Interviewer: The target is a transcriptional repressor from Cyanophyceae: MNAKLTRNQRQVYEALKAAKQELTAQELHQQLRGATQKIGLSTVYRTLKVLQIQGKVQARTRCNGEAVYQLTQTEHHHLTCLNCGYSVPVNSCPVKALEQELAESQQFQIYYHTLEFFGVCSSCANQLGLLAFRCKI

The starting minibinder is: GNQQKREVRRVVRRHARDEDRQVKKLVEFAEDYLDDGPFNVEELLEDLEQYIRDQGFRLDRSVRRLLRDLRRLAQ

Co-folded model of the target and the binder:
Amino acid sequence: MNAKLTRNQRQVYEALKAAKQELTAQELHQQLRGATQKIGLSTVYRTLKVLQIQGKVQARTRCNGEAVYQLTQTEHHHLTCLNCGYSVPVNSCPVKALEQELAESQQFQIYYHTLEFFGVCSSCANQLGLLAFRCKI
Amino acid sequence: GNQQKREVRRVVRRHARDEDRQVKKLVEFAEDYLDDGPFNVEELLEDLEQYIRDQGFRLDRSVRRLLRDLRRLAQ
Repeated sequence: MNAKLTRNQRQVYEALKAAKQELTAQELHQQLRGATQKIGLSTVYRTLKVLQIQGKVQARTRCNGEAVYQLTQTEHHHLTCLNCGYSVPVNSCPVKALEQELAESQQFQIYYHTLEFFGVCSSCANQLGLLAFRCKI
Repeated sequence: GNQQKREVRRVVRRHARDEDRQVKKLVEFAEDYLDDGPFNVEELLEDLEQYIRDQGFRLDRSVRRLLRDLRRLAQ
């Protein structure tokens, strides 16, 4: 991966790095307004696309269709409770071999993946009366 | 190229007369895009469509007409 960035790419990259959280294109544009060099909103969109293709930025889409961006991260996988929001990390990548196989068979340069599991934690399941569990009596 | 850029600018200027507030914002975005760096109409369309989603714009008749005209240039 080429580490050399244009001025606009560097400005966007550094803003995302400093934020340490997901930002929308408009939030990013607003943060860049305080910089010594002005960047238009459409330029932010264009730059984010380039950084995504370079594998330096990842995007995800909220339910309302709004995109949020962050620096590409070493993947983490989470198991999230739909009722209370409790989330636990999955400590190792369960699909590493699959990812390598796909990269090879499909001839892709894979930058990242996301893997999330959604359900109800045992505490919430008990409170909601949903426990159909293997150890039931 | 310069030819595709001119065609897109013509479409954008035609729609700049629309009083629709959403179209005015989309035209402003597109004009800024045309003035900034290498140009590709398909990339402009992708970015416009994401901007529409980000803003929560409705796809009313005026917005659909603008997008239709730009999509024809990409074909």

Designer: All the structures and binding effects discussed here are computed, not measured.

Interviewer: Would the binder's Asp54Ala replacement make binding weaker or stronger?

Designer: Much weaker, the predictions say. Asp54, in binder helix 3, hydrogen-bonds to the target's Tyr45 and Ala67 backbone and rests against Tyr45 and Glu66. Alanine's side chain can make neither bond, which may explain why no reliable complex emerges. The start remains the parent sequence.

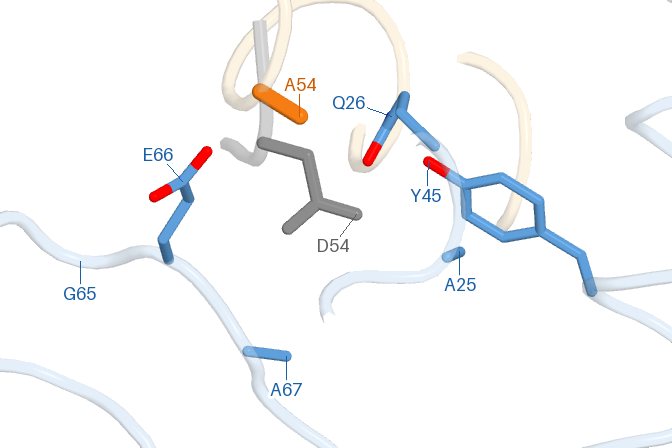
Asp54Ala is shown near target Tyr45, Glu66 and Ala67, with the old side chain gray, the new one orange and target residues blue. Only one of the repeated predictions is pictured each time, with dashes for its possible hydrogen bonds; the text goes by what most predictions agree on, which may be fewer bonds.

Interviewer: Can you tell me whether Asp36Trp+Glu46Trp damages the interface?

Designer: Yes, predicted binding suffers. In the binder's loop, Asp36 hydrogen-bonds to target Thr43 and Arg46, whereas tryptophan only leans on Arg46. In helix 3, Glu46 forms a salt bridge with target Lys49, which tryptophan hardly reaches. Either loss could be responsible, and both replacements are dropped.

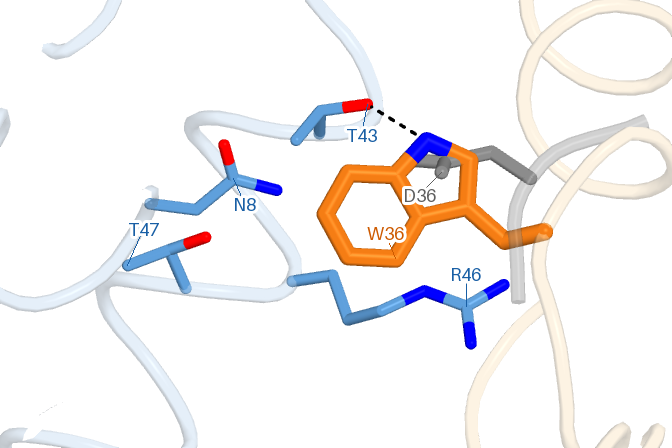
Asp36Trp is shown near target Thr43, Arg46 and Thr47.

Interviewer: Is Gln55Met affinity-enhancing, affinity-reducing or neutral?

Designer: Affinity-enhancing, as modelled. This helix 3 position trades a hydrogen bond to target Gln26 for packing against it, so a flexible nonpolar chain seems to suit the spot. Met55 joins the parent sequence.

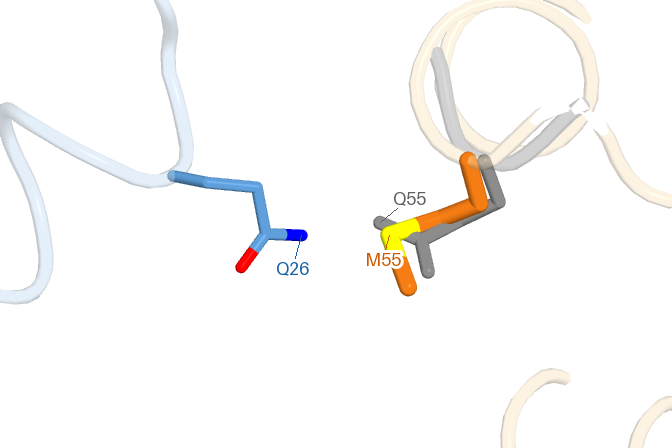
Gln55Met is shown beside target Gln26.

Interviewer: How does Phe29Ile+Pro38Gln stack up against the parent sequence?

Designer: Far behind it in the predictions, with no convincing binding mode. Phe29, in binder helix 2, lies against target Leu41, Ser42 and Tyr45, while the backbone of loop residue Pro38 hydrogen-bonds to target Arg46. Removing the aromatic ring or loosening the loop could each be to blame.

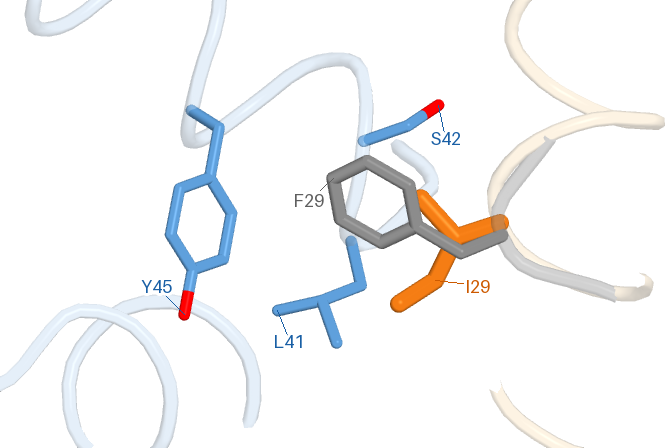
Phe29Ile is overlaid on the earlier design's pose, near target Leu41, Ser42 and Tyr45.

Interviewer: Can I order Asp47Arg without worrying about losing binding?

Designer: No, binding is expected to drop sharply. Asp47, in helix 3, sits against target Tyr45 and pairs with Lys49. Arginine only grazes them, plausibly because the target's positive Arg46 and Lys49 repel it. Binder Asp36 also loses a salt bridge to Arg46, although binder Glu43 gains one.

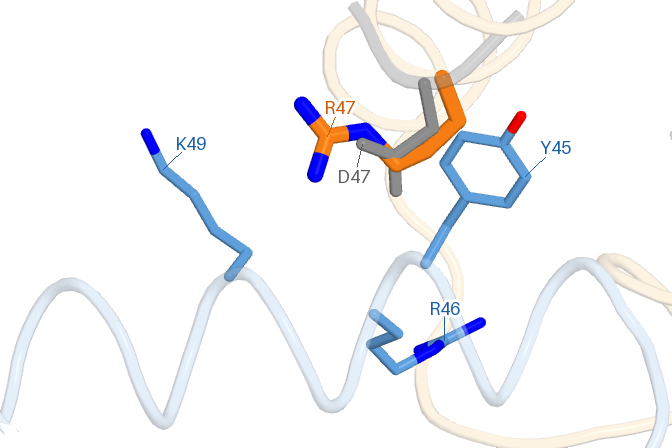
Asp47Arg is shown with target Tyr45, Arg46 and Lys49.

Interviewer: Would Gln50Ile+Met55Arg bind more weakly or more strongly than the parent sequence?

Designer: Far more weakly, by prediction. Both helix 3 positions keep their target neighbours, Tyr45 for Ile50 and Gln26 for Arg55. However, Gln50's hydrogen bond to the target's Gly65 backbone disappears, and binder Asp47 comes off Tyr45. The lost bond may matter, but its effect cannot be separated from the new charge at 55.

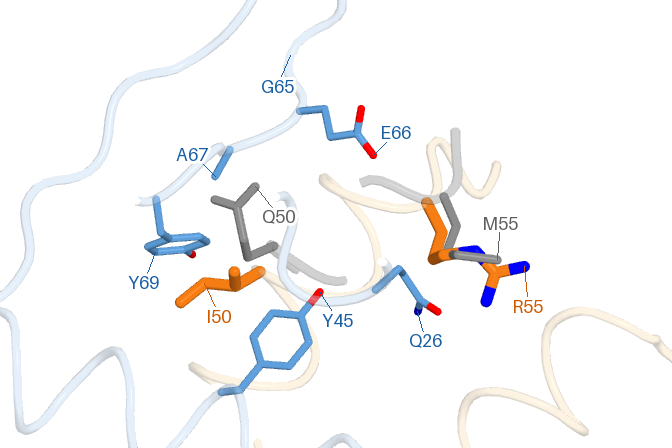
Gln50Ile+Met55Arg is shown near target Gln26, Tyr45 and Gly65.

Interviewer: Does Asp32Glu+Asp36His damage the interface?

Designer: No, predicted binding benefits, and both replacements enter the parent sequence. In helix 2, Asp32 hydrogen-bonds only to target Ser42, while the longer glutamate also reaches the backbone of Gly40 and Leu41. A target helix begins there, and the exposed amides of a helix start generally welcome a carboxylate. His36 keeps its backbone bond to target Arg46 but gives up Thr43 and the Arg46 salt bridge, which binder Glu43 now supplies. This design alone cannot divide the credit.

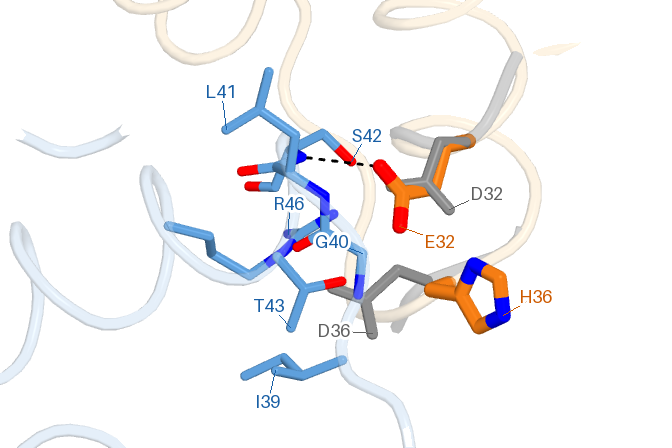
Asp32Glu+Asp36His is shown with target Gly40, Leu41, Ser42, Thr43 and Arg46.

Interviewer: How would you classify the effect of Arg53Thr on affinity?

Designer: Affinity-reducing, as computed. Arg53, in helix 3, just brushes target Asn64, Gly65 and Glu66, and threonine settles against Gly65. Meanwhile, binder Glu32 loses its bonds to the target's Gly40 and Leu41 backbone, so the cost may be indirect. Arg53 stays.

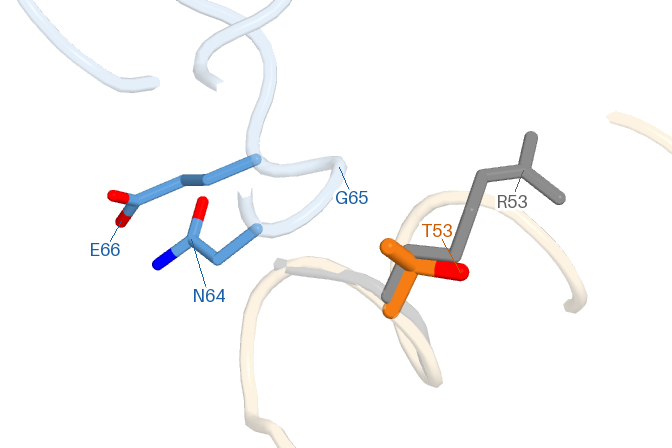
Arg53Thr is shown near target Asn64, Gly65 and Glu66.

Interviewer: Where does Gln50Ser stand against the parent sequence?

Designer: Far behind in predicted binding, without a dependable docked structure. Serine is probably too short to lie against target Tyr45 and reach the Gly65 backbone as glutamine does.

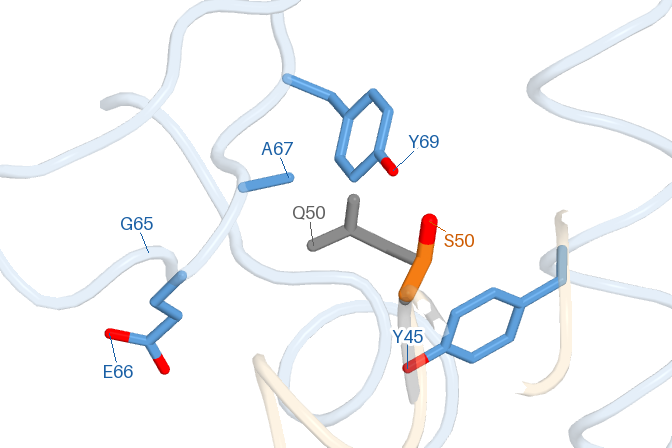
Gln50Ser is overlaid on the earlier design's pose, near target Tyr45, Gly65 and Ala67.

Interviewer: Could I order Asp47Leu and expect to keep binding?

Designer: Yes, predicted binding holds about steady. Leucine gives up the salt bridge to target Lys49 but touches Arg46 as well as Tyr45. Binder Gln50 also loses its bond to target Gly65. Added packing seems to offset the polar losses, and the parent sequence is unchanged.

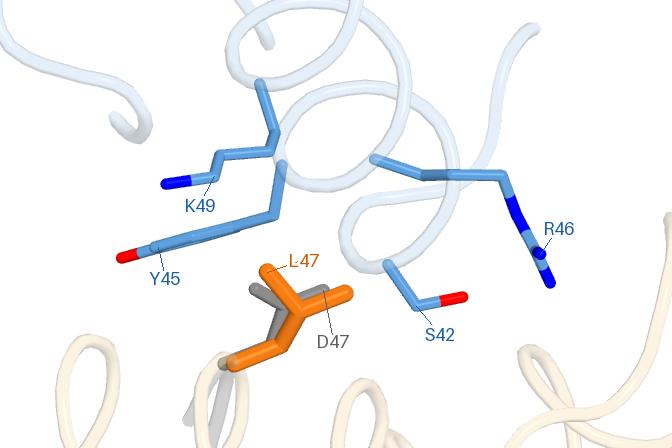
Asp47Leu is shown with target Tyr45, Arg46 and Lys49.

Interviewer: Would Phe29Leu weaken binding or strengthen it?

Designer: It is predicted to weaken it greatly, leaving no trustworthy placement on the target. Leucine is hydrophobic too, so the target patch of Leu41, Ser42 and Tyr45 apparently needs phenylalanine's size or flat shape.

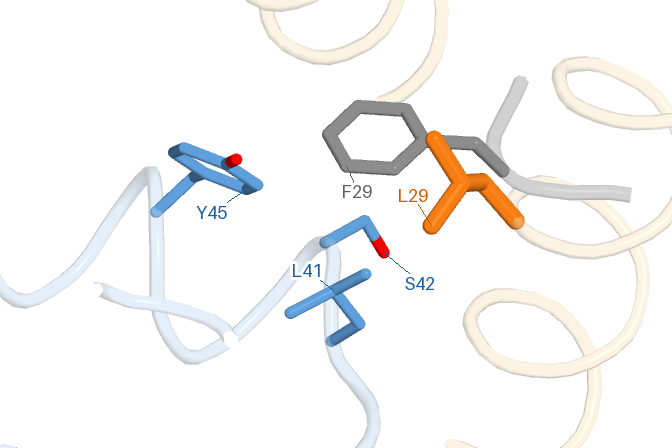
Phe29Leu is shown against target Leu41, Ser42 and Tyr45.

Interviewer: Can you say whether Tyr33Met harms the interface?

Designer: Yes, modelled binding suffers badly. Tyr33, in helix 2, rests on target Arg46, and its backbone hydrogen-bonds to Ser42 and Arg46. Methionine keeps only the packing, and binder Glu43 loses its salt bridge to Arg46. The ring may hold this region in register.

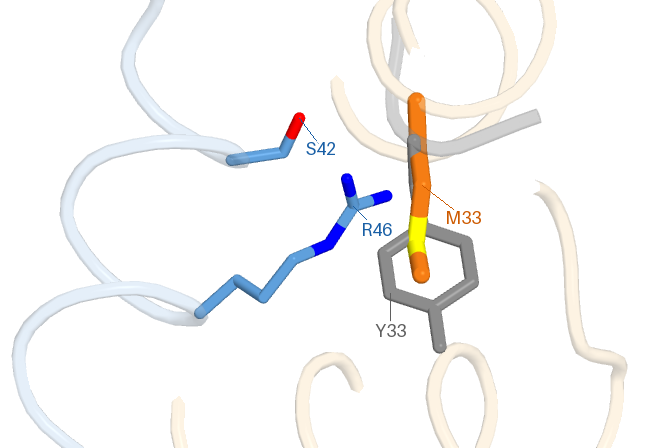
Tyr33Met is shown beside target Ser42 and Arg46.

Interviewer: Does Glu32Asp+Asp47Leu count as enhancing, reducing or neutral?

Designer: Neutral in predicted affinity, so neither is adopted. Asp32 keeps its bonds to target Ser42 but not to the Gly40 and Leu41 backbone, while Leu47 again trades the target's Lys49 for Arg46. Since Asp47Leu alone is also level, glutamate's extra reach seems to matter little in this setting.

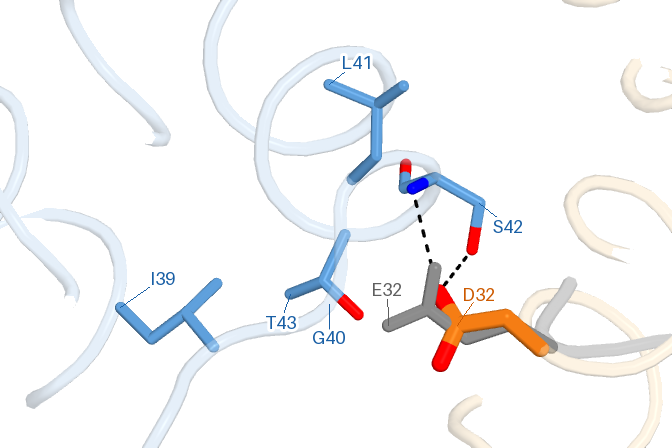
Glu32Asp is shown near target Gly40, Leu41 and Ser42.

Interviewer: How does Phe29Tyr+Tyr33Trp compare with the parent sequence?

Designer: Its computed binding falls far behind, and no credible complex forms. Both binder positions stay aromatic, but a hydroxyl may fit poorly by target Leu41 and Tyr45, or the larger ring may crowd target Arg46. The pair does not reveal which.

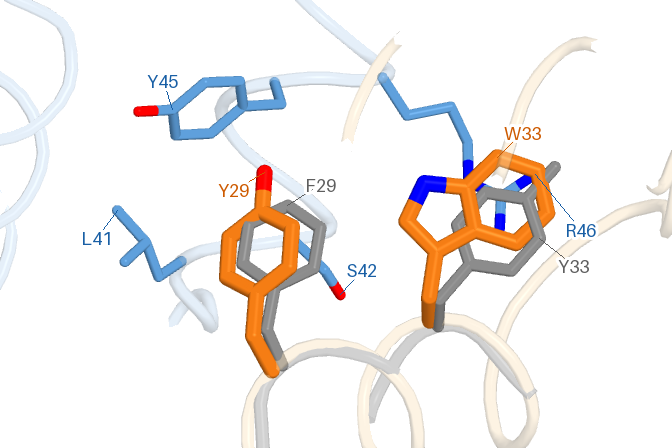
Phe29Tyr+Tyr33Trp is overlaid on the earlier design's pose, near target Leu41, Ser42, Tyr45 and Arg46.

Interviewer: Can I order Glu32Leu without risking binding?

Designer: No, a steep drop is predicted, with no reliable bound arrangement. Leucine cannot reproduce glutamate's hydrogen bonds to target Gly40, Leu41 and Ser42. With aspartate tolerated, the carboxylate looks more important than its exact reach.

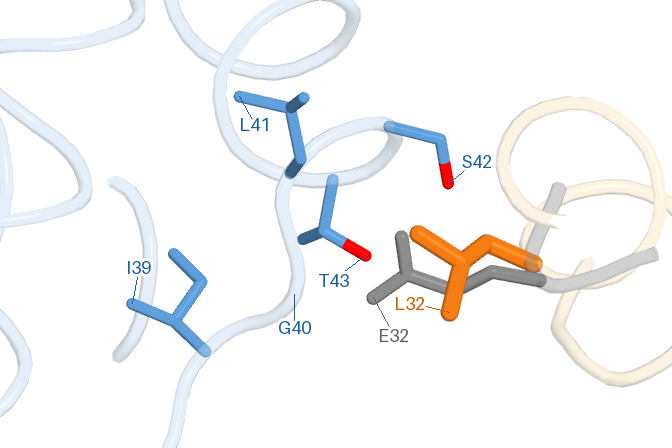
Glu32Leu is overlaid on the earlier design's pose, near target Gly40, Leu41 and Ser42.

Interviewer: Would Asp47Phe bind more weakly or more strongly than the parent sequence?

Designer: More strongly, according to the predictions, so Phe47 is carried forward. The salt bridge goes, but the ring lies against target Tyr45, Arg46 and Lys49, whereas leucine meets only the first two. Arginine and lysine have long hydrocarbon stems, and covering those along with the tyrosine plausibly outweighs the lost charge pair.

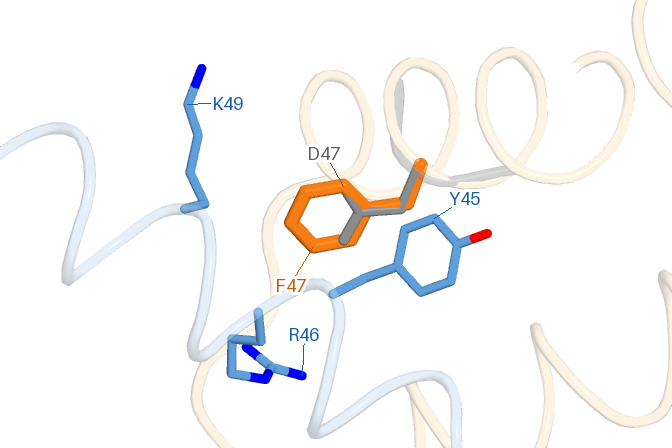
Asp47Phe is shown with target Tyr45, Arg46 and Lys49.

Interviewer: Would Tyr51Ile damage the interface?

Designer: Yes, predicted binding suffers severely, and the binder's position becomes uncertain. Tyr51, in helix 3, spans target Leu41 and Tyr45, which a shorter, branched side chain probably cannot do.

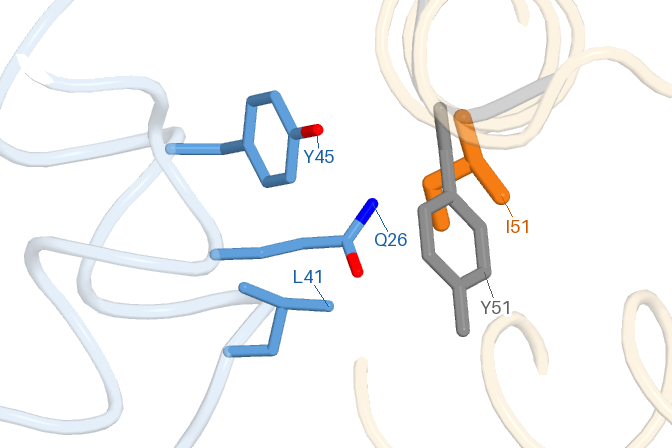
Tyr51Ile is shown near target Gln26, Leu41 and Tyr45.

Interviewer: Is Tyr51His affinity-enhancing, affinity-reducing or neutral?

Designer: Affinity-reducing as modelled, though less so than isoleucine. Histidine stays against target Tyr45 and adds a hydrogen bond to it, but loses Leu41. The smaller ring seems to do only part of the job, so Tyr51 remains.

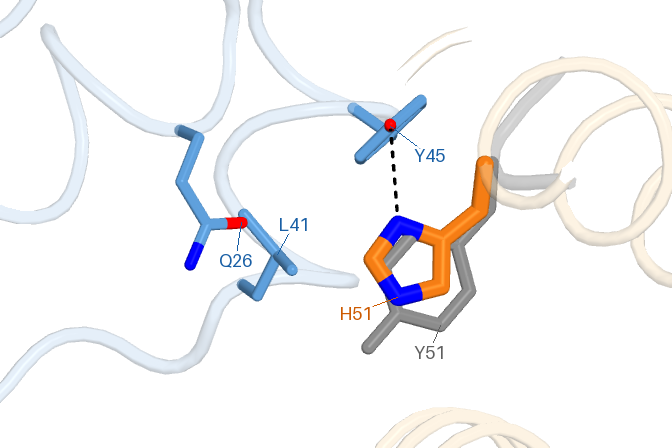
Tyr51His is shown near target Gln26, Leu41 and Tyr45.

Interviewer: Which design is best overall?

Designer: Asp32Glu+Asp36His+Asp47Phe+Gln55Met, which is predicted to bind far better than the start, with a confidently modelled interface: GNQQKREVRRVVRRHARDEDRQVKKLVEFAEEYLDHGPFNVEELLEFLEQYIRDMGFRLDRSVRRLLRDLRRLAQ

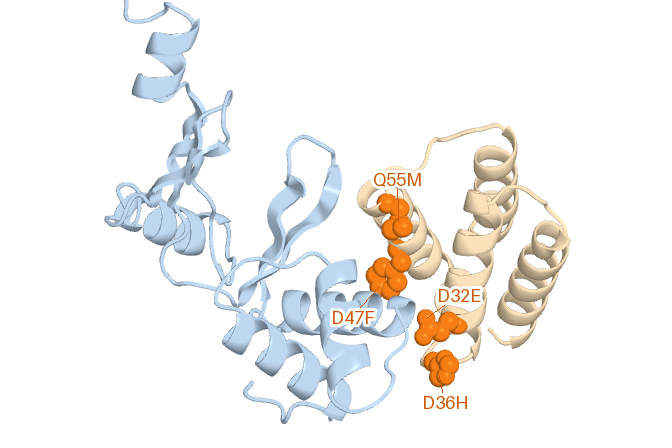
The final complex is shown with the target pale blue, the binder pale orange and side chains that differ from the start as orange spheres.

Interviewer: What does this target want from a binder?

Designer: The predictions favor aromatic packing along the target helix running from Leu41 to Lys49. The binder's Phe29 and Tyr51 cover target Leu41 and Tyr45, its Tyr33 rests on target Arg46, and its Phe47 spans target Tyr45, Arg46 and Lys49.

Around those rings, they favor a carboxylate at binder position 32 facing the start of that helix, Gln50 and Asp54 hydrogen-bonding to the target's strand backbone, and methionine at 55 against target Gln26. The binder's Glu43 and Glu46 pair with target Arg46 and Lys49, though neither is tested alone, and nor is binder His36.

They argue against swapping the binder's rings at 29, 33 or 51 for nonaromatic chains, shortening 50 or 54, putting threonine at 53, making 32 nonpolar, or placing a positive charge at 47.